Scientist: The target is a DUF4248 domain-containing protein from Bacteroides.

Its sequence: MENHCIEEPFIIRSYRKSELAHLYNPDMPLVPAMRKMRYWIQRNPELYEAMYRSGEARGDHRYTRRQVRLIVETLGEP

The starting nanobody, numbered sequentially along the chain: QVQLVESGGGLVQAGGSLRLSCAASGRTSSTYLMAWFRQAPGKEREFVAAVVYTGYGHYADSVKGRFTISRDNAKNTVFLQMNSLKPEDTAVYYCAARPRNGLDFGASDFDYWGQGTQVTVSS

Structure prediction before any mutation:
Amino acid sequence: MENHCIEEPFIIRSYRKSELAHLYNPDMPLVPAMRKMRYWIQRNPELYEAMYRSGEARGDHRYTRRQVRLIVETLGEP
Amino acid sequence: QVQLVESGGGLVQAGGSLRLSCAASGRTSSTYLMAWFRQAPGKEREFVAAVVYTGYGHYADSVKGRFTISRDNAKNTVFLQMNSLKPEDTAVYYCAARPRNGLDFGASDFDYWGQGTQVTVSS
């Protein structure tokens, strides 16, 4: 291989919840990965409160850029 | 390809304090999740604390409020400040690392391990 395999840099932006869950847990099926993501967030009350303080809907299909930044600050980048 | 070396263990009386250090070398990254585990005689290795590259710490319930994990990304070093030590904290303490973040803190979830440093808390 003439070039090293370079991992894509993680970008702070809005993501579909399924997309971000896959990035954190690429080796598991999507539904379990999303369930684990919700569990990690819920078990961190300060993160959970910060993510939803502005009235963001829990059922939305996406995390906003602000929510993604909060997730990354608490969990690290995927 | 990552080497972790712990230091700072020793004998301390109950109620005392101790500061552990873990120096990381080799193909490390400031984005690695770094953690401390401990293993007492006859018990399984258990999670103590983890720190993400931002400095955010996660703790086992048994050490919350007494232990503080921190990191110096420029020096690739992780610290565990242990206050209000109890005899139950007696164990070999291990530094651990992995490149993938997330909040699964089982021993099998970490790729790299140090050789451990003994902490003994006497009454």
């Amino acid at each position: 291989m003439e070039n090293h395999c370079i991992e894509e840099p993680f970008i702070i932006r809005s993501y579909r919840k399924s997309e971000l869950a896959h990035l954190y847990n690429p080796d598991m099926p999507l539904v379990p990965a999303m369930r684990k993501m919700r569990y990690w967030i819920q078990r961190n009350p300060e993160l959970y409160e910060a993510m939803y303080r502005s009235g963001e809907a829990r059922g939305d299909h996406r995390y906003t850029r602000r929510q993604v930044r909060l997730i990354v600050e608490t969990l690290g980048e995927p | 390809q990552v080497q972790l070396v712990e230091s700072g263990g020793g004998l301390v009386q109950a109620g005392g304090s101790l500061r552990l250090s873990c120096a990381a070398s080799g193909r490390t990254s400031s984005t690695y999740l770094m953690a401390w585990f401990r293993q007492a005689p006859g018990k399984e290795r258990e999670f103590v604390a983890a720190v993400v590259y931002t400095g955010y710490g996660h703790y086992a319930d048994s050490v919350k409020g007494r232990f503080t994990i921190s990191r110096d990304n420029a020096k690739n070093t992780v610290f565990l400040q242990m206050n209000s030590l109890k005899p139950e904290d007696t164990a070999v303490y291990y530094c651990a690392a992995r490149p993938r973040n997330g909040l699964d803190f089982g021993a099998s979830d970490f790729d790299y391990w140090g050789q451990g440093t003994q902490v003994t808390v006497s009454s």

Colleague: Every structure here, and every gain, loss or lack of effect, is computed rather than measured.

Scientist: The first candidate changes H to N at position 58, in the binder's CDR2. Does that leave binding intact?

Colleague: No, it is predicted to impair binding severely. H58 hydrogen-bonds to the backbone of target T74, and with asparagine there is no reliable model of the complex. The smaller amide may not reach that backbone.

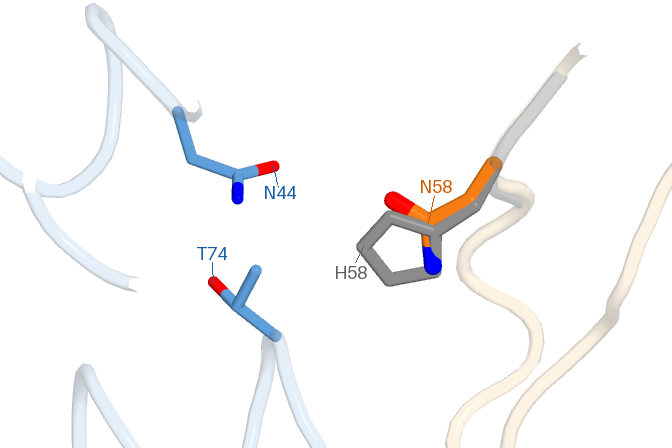
H to N at binder position 58, overlaid on the earlier pose near target N44 and T74, with the old side chain gray, the new one orange and target residues blue. Dashes in these pictures mark polar contacts in a single prediction; the description keeps to bonds found in a majority of the models.

Scientist: In what direction, if any, would N to R at position 101, in CDR3, move binding?

Colleague: Sharply downward, by prediction. N101 rests against target L75 and G76 and hydrogen-bonds to the backbone of E77. Arginine yields no trustworthy pose, so perhaps it is too long here, despite the acidic neighbor.

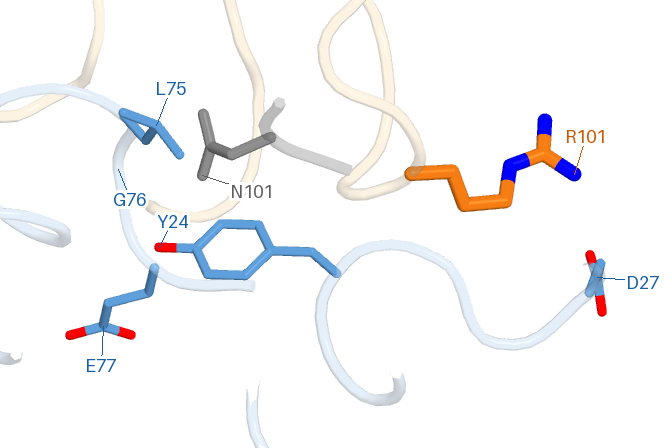
N to R at position 101, overlaid on the earlier pose beside target L75, G76 and E77.

Scientist: Take V to T at position 52, in CDR2, with L to F at 103, in CDR3. Stronger binder, weaker binder or no change?

Colleague: A much weaker predicted binder. V52 lies against target L75 and G76, and L103 against W40 and L75. The pair cannot be placed with confidence, and this candidate alone cannot apportion the blame.

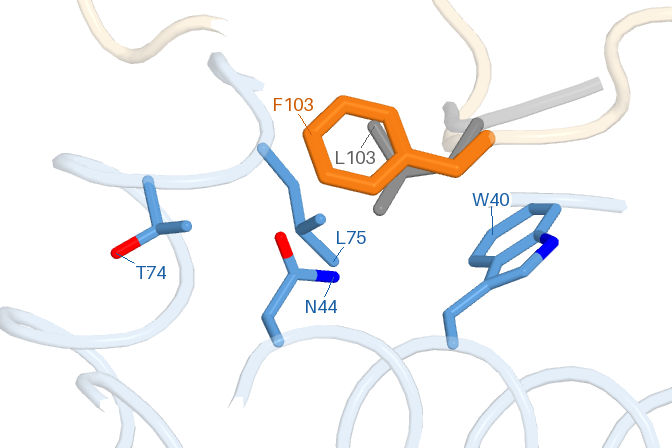
L to F at position 103, with target W40, N44, T74 and L75.

Scientist: Would L to F at position 103 by itself make the binder better?

Colleague: Probably not; it looks worse in the prediction. Phenylalanine keeps leucine's contacts with target W40 and L75 and also touches N44, so the contacts don't explain the decline. It is milder than the pair's, suggesting that threonine at 52 adds harm.

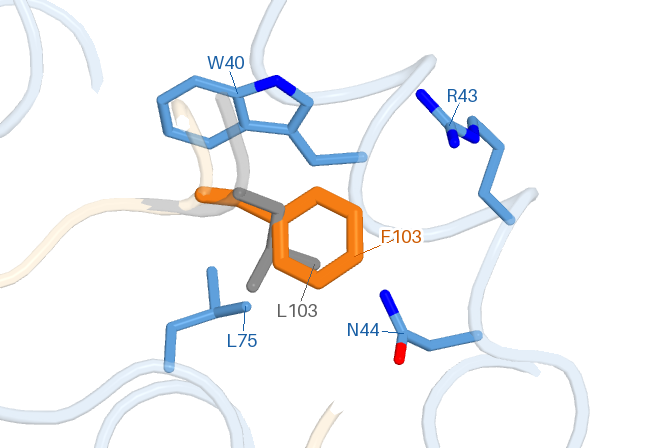
L to F at position 103, with target W40, R43, N44 and L75.

Scientist: True or false: relative to the running best, Y to D at position 53, in CDR2, with L to D at 103 would favor binding.

Colleague: True, with a large predicted gain, and this becomes the running best. D103 gives up target L75 but stays against W40, forms a salt bridge with R43 and hydrogen-bonds to N44. Y53 lay against target G76 and E77 and hydrogen-bonded to E77; D53 bonds to that residue's backbone, though it brings like charges close.

Elsewhere, binder T54 meets target V72, binder G102 gains a backbone hydrogen bond with L75, and binder N101 leaves L75. Pairing an acid with R43 is a plausible benefit, but neither change is isolated.

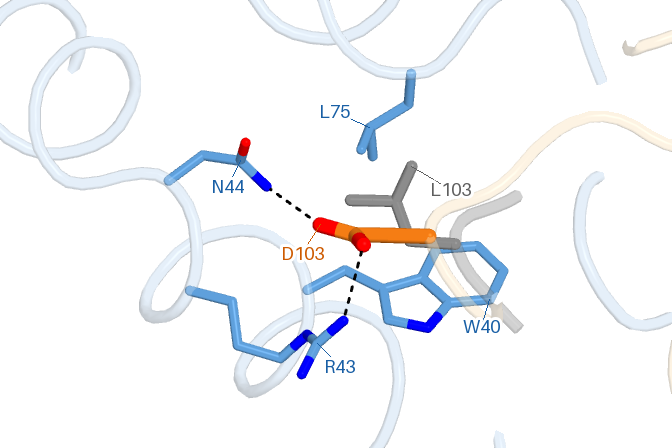
L to D at position 103, with target W40, R43, N44 and L75.

Scientist: With both aspartates carried forward, what is the binding consequence of Y to D at position 56, in CDR2?

Colleague: Greatly reduced binding is predicted. Y56 leans on target T74, and aspartate leaves no dependable pose. Losing the ring may hurt, as may adding negative charge near target E73.

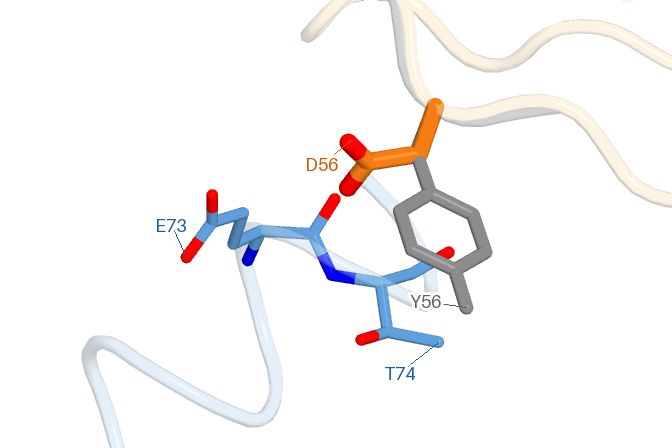
Y to D at position 56, overlaid on the earlier pose beside target E73 and T74.

Scientist: Does G to M at position 102, in CDR3, leave binding intact?

Colleague: No, modelled binding suffers badly. Methionine reaches target Y24, but glycine's backbone bond to L75 disappears. Binder D103 leaves W40 and trades its salt bridge with R43 for one with K36, while binder F105 moves against W40 and T54 loses V72. A bulky side chain here seems to rearrange the loop.

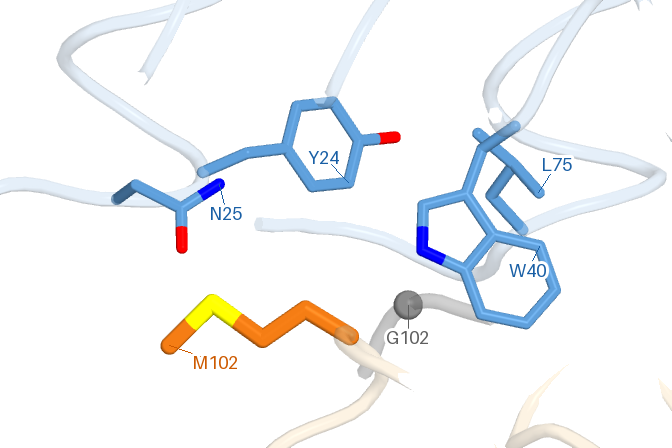
G to M at position 102, with target Y24, N25, W40 and L75.

Scientist: Which way, if any, would D to T at position 53 with N to L at 101 move binding?

Colleague: Steeply downward, in the prediction. Both original residues hydrogen-bond to the backbone of target E77, and N101 also touches G76. No credible pose emerges. Leucine's side chain cannot hydrogen-bond, but either change could be responsible.

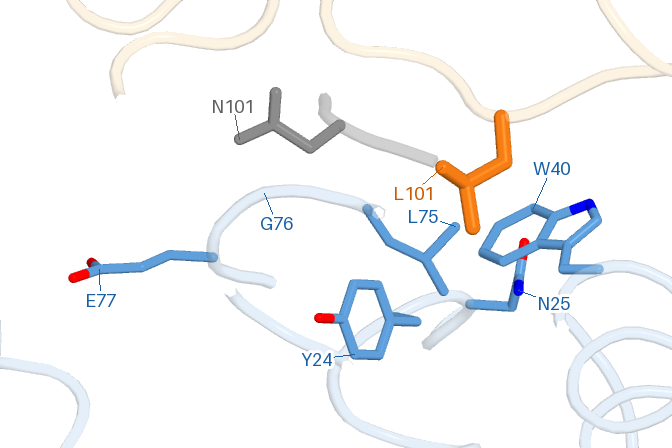
N to L at position 101, overlaid on the earlier pose near target L75, G76 and E77.

Scientist: Where does V to L at position 52 belong: stronger, weaker or unchanged?

Colleague: Far weaker, as computed. Leucine still touches target L75 and G76, but binder D53 loses its bond to E77 as the like charges separate, and binder T54 loses V72. The extra bulk may push CDR2 away.

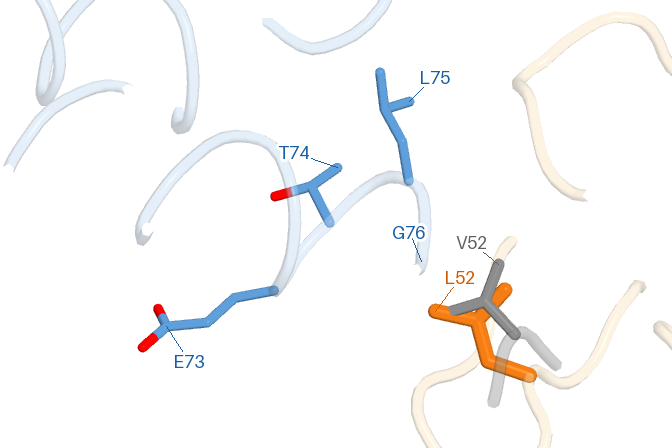
V to L at position 52, with target E73, T74, L75 and G76.

Scientist: Would D to G at position 53 with Y to W at 56 improve the binder?

Colleague: Probably not; the prediction looks much worse, with no well-defined pose. Glycine removes the side chain beside target E77 and may loosen the loop, while tryptophan enlarges the ring that meets T74. Their effects cannot be separated.

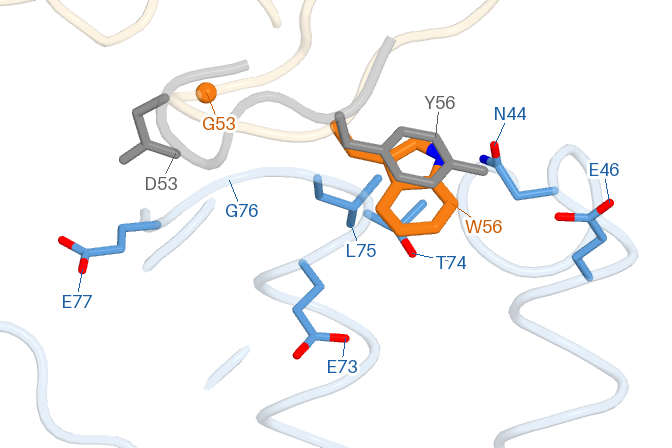
Y to W at position 56 and D to G at 53, with target residues including E73, T74 and E77.

Scientist: True or false: T to I at position 54, in CDR2, would favor binding.

Colleague: False; it is expected to disfavor binding strongly. T54 sits against target V72 and E73 and hydrogen-bonds to the E73 backbone. Isoleucine produces no convincing pose, possibly because it lacks threonine's hydroxyl.

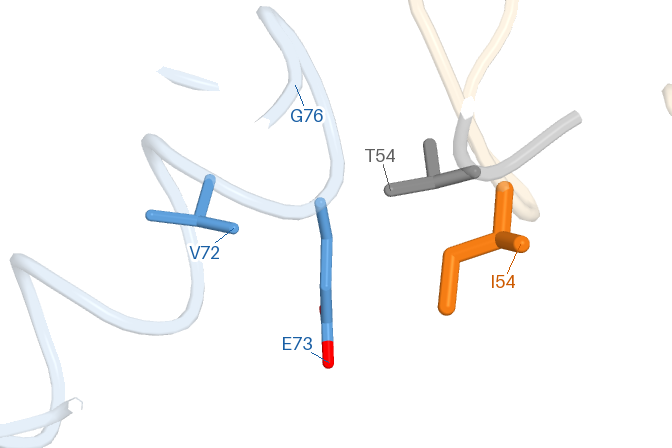
T to I at position 54, with target V72, E73 and G76.

Scientist: Summarise the effect of G to L at position 102 with D to E at 103.

Colleague: Much reduced predicted binding, and a shifted pose. L102 touches target Y24, K36, M37, W40 and L75, and its backbone bonds to K36 instead of L75. E103 pairs with K36, abandoning aspartate's contacts with W40, R43 and N44.

Binder F105 gains W40, but binder T54, H58 and R100 lose their packing against V72, T74 and P26, respectively. The resemblance to methionine at 102 suggests that bulk there is disruptive, though glutamate may contribute.

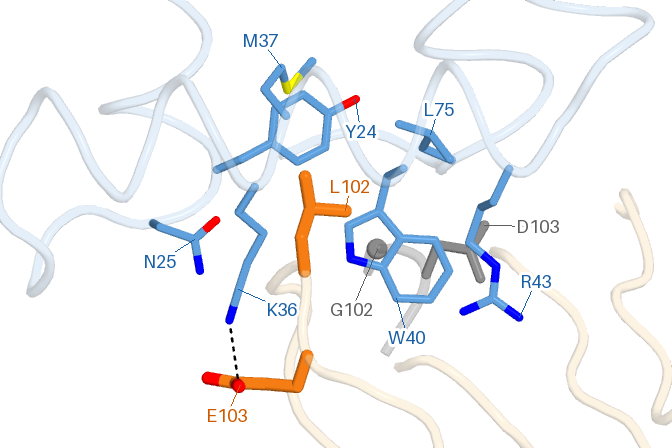
G to L at position 102 and D to E at 103, with target residues including Y24, K36, W40, R43 and L75.

Scientist: Is binding left intact by Y to N at position 56?

Colleague: No, it is predicted to weaken, though less than with aspartate. Asparagine keeps the contact with target T74 and adds a hydrogen bond to its backbone. Binder T54 gains a bond to the V72 backbone but stops packing against E73. The new bonds apparently do not make up for tyrosine's broad ring.

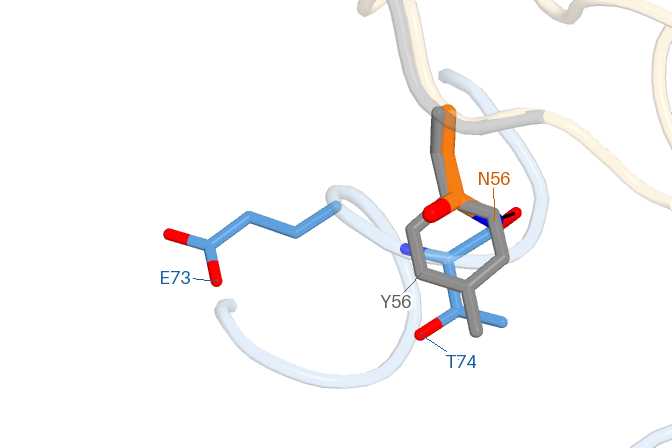
Y to N at position 56, with target E73 and T74.

Scientist: In what direction, if any, would N to Q at position 101 move binding?

Colleague: Upward, a clear predicted gain, making this the running best. Glutamine keeps the contact with target G76 and lies against E77, replacing asparagine's hydrogen bond to that backbone. A slightly longer neutral amide may fit better, whereas arginine may be too large.

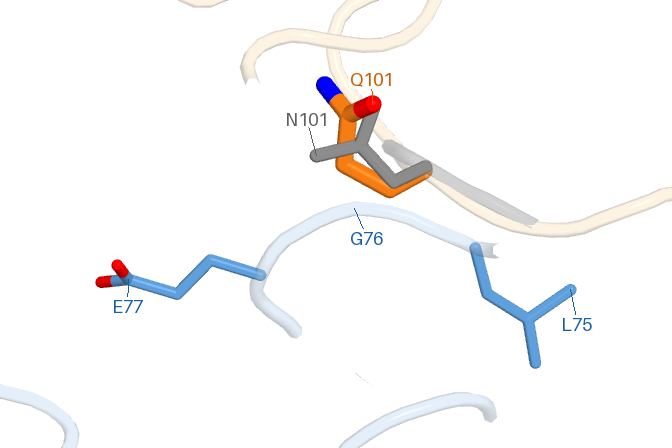
N to Q at position 101, with target L75, G76 and E77.

Scientist: Keeping Q101, how would you sort V to P at position 52: stronger, weaker or unchanged?

Colleague: Much weaker, by prediction. Proline touches target L75 and G76 just as valine does, so the contacts offer no explanation. Its ring might strain the CDR2 backbone.

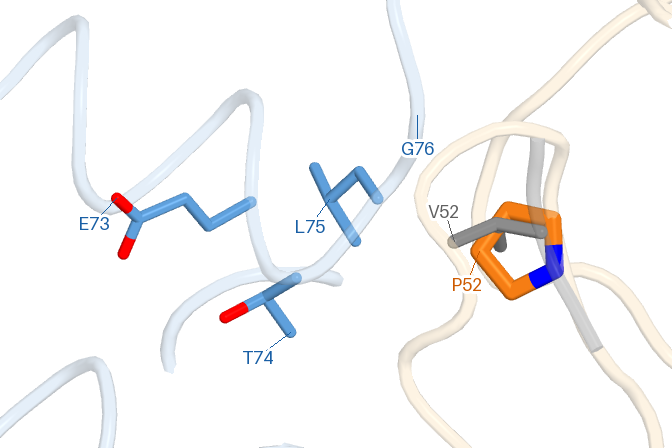
V to P at position 52, with target E73, T74, L75 and G76.

Scientist: Would V to N at position 52 with D to W at 53 make a better binder?

Colleague: Probably not; it is modelled as far worse, and its placement is uncertain. A polar amide replaces valine against target L75 and G76, and a large ring replaces the aspartate bonded to E77. Either could upset the fit.

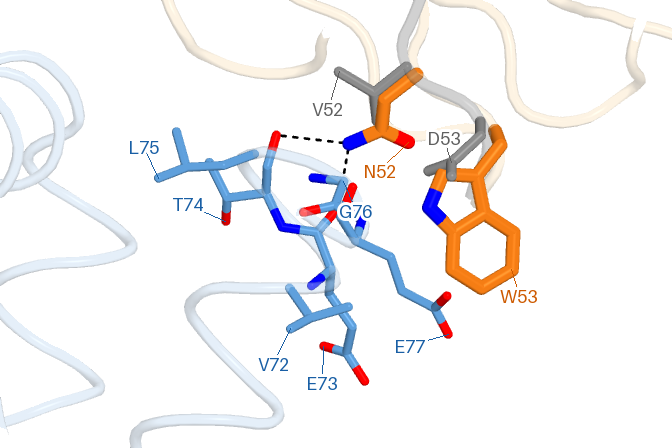
V to N at position 52 and D to W at 53, with the target stretch from V72 to E77.

Scientist: True or false: R to I at position 100, in CDR3, would favor binding.

Colleague: False; predicted binding falls sharply. R100 rests against target P26, and isoleucine gives no reliable complex. That contact hardly explains so large a loss, though arginine's reach or charge may matter.

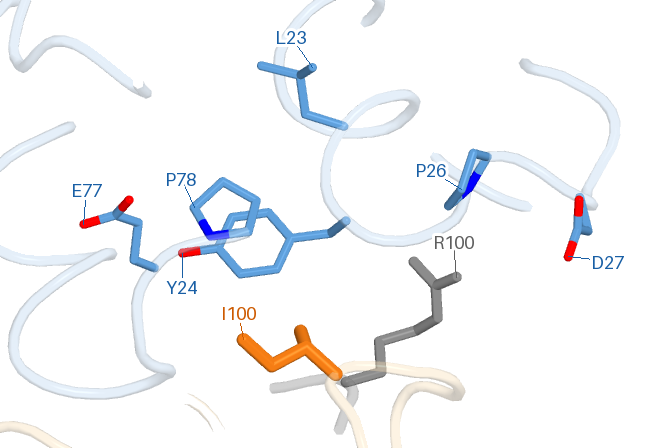
R to I at position 100, overlaid on the earlier pose near target Y24, P26, D27 and E77.

Scientist: Which design is best overall?

Colleague: The one carrying Y to D at 53, N to Q at 101 and L to D at 103. It is predicted to bind far better than the starting nanobody, with a confidently modelled interface.

Its sequence: QVQLVESGGGLVQAGGSLRLSCAASGRTSSTYLMAWFRQAPGKEREFVAAVVDTGYGHYADSVKGRFTISRDNAKNTVFLQMNSLKPEDTAVYYCAARPRQGDDFGASDFDYWGQGTQVTVSS

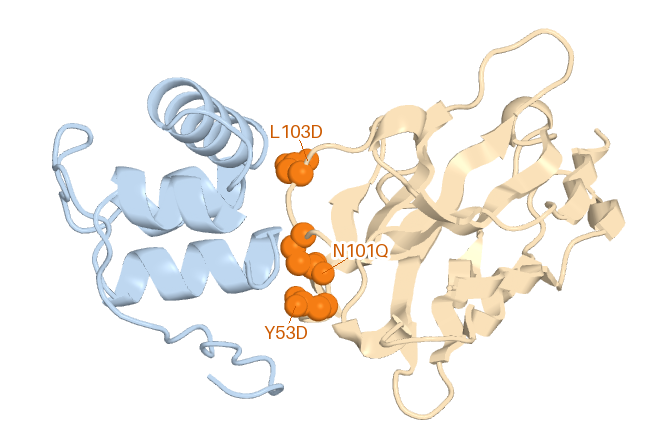
The final complex, with the target pale blue, the binder pale orange and the side chains that differ from the start as orange spheres.

Scientist: What does this target want from a binder?

Colleague: The predictions favor close contact with the target stretch from E73 to E77, largely through its backbone. In CDR2, that means a compact valine at 52 against L75 and G76, a tyrosine ring at 56 against E73 and T74, and hydrogen bonds from D53, T54 and H58 to the backbones of E77, E73 and T74, respectively.

In CDR3, they favor arginine at 100 against target P26, glutamine at 101 along G76 and E77, and glycine at 102, whose backbone bonds to L75. Short acidic side chains flank target W40: binder D103 pairs with R43 and bonds to N44, while the unchanged D104 pairs with K36 and bonds to W40. Support for D53 and D103 is joint, since they arrive together.

The predictions argue against leucine or proline at 52, isoleucine at 54 or 100, small polar residues at 56, asparagine at 58, arginine at 101, bulk at 102 and phenylalanine at 103. New contacts deserve particular caution when they displace existing ones.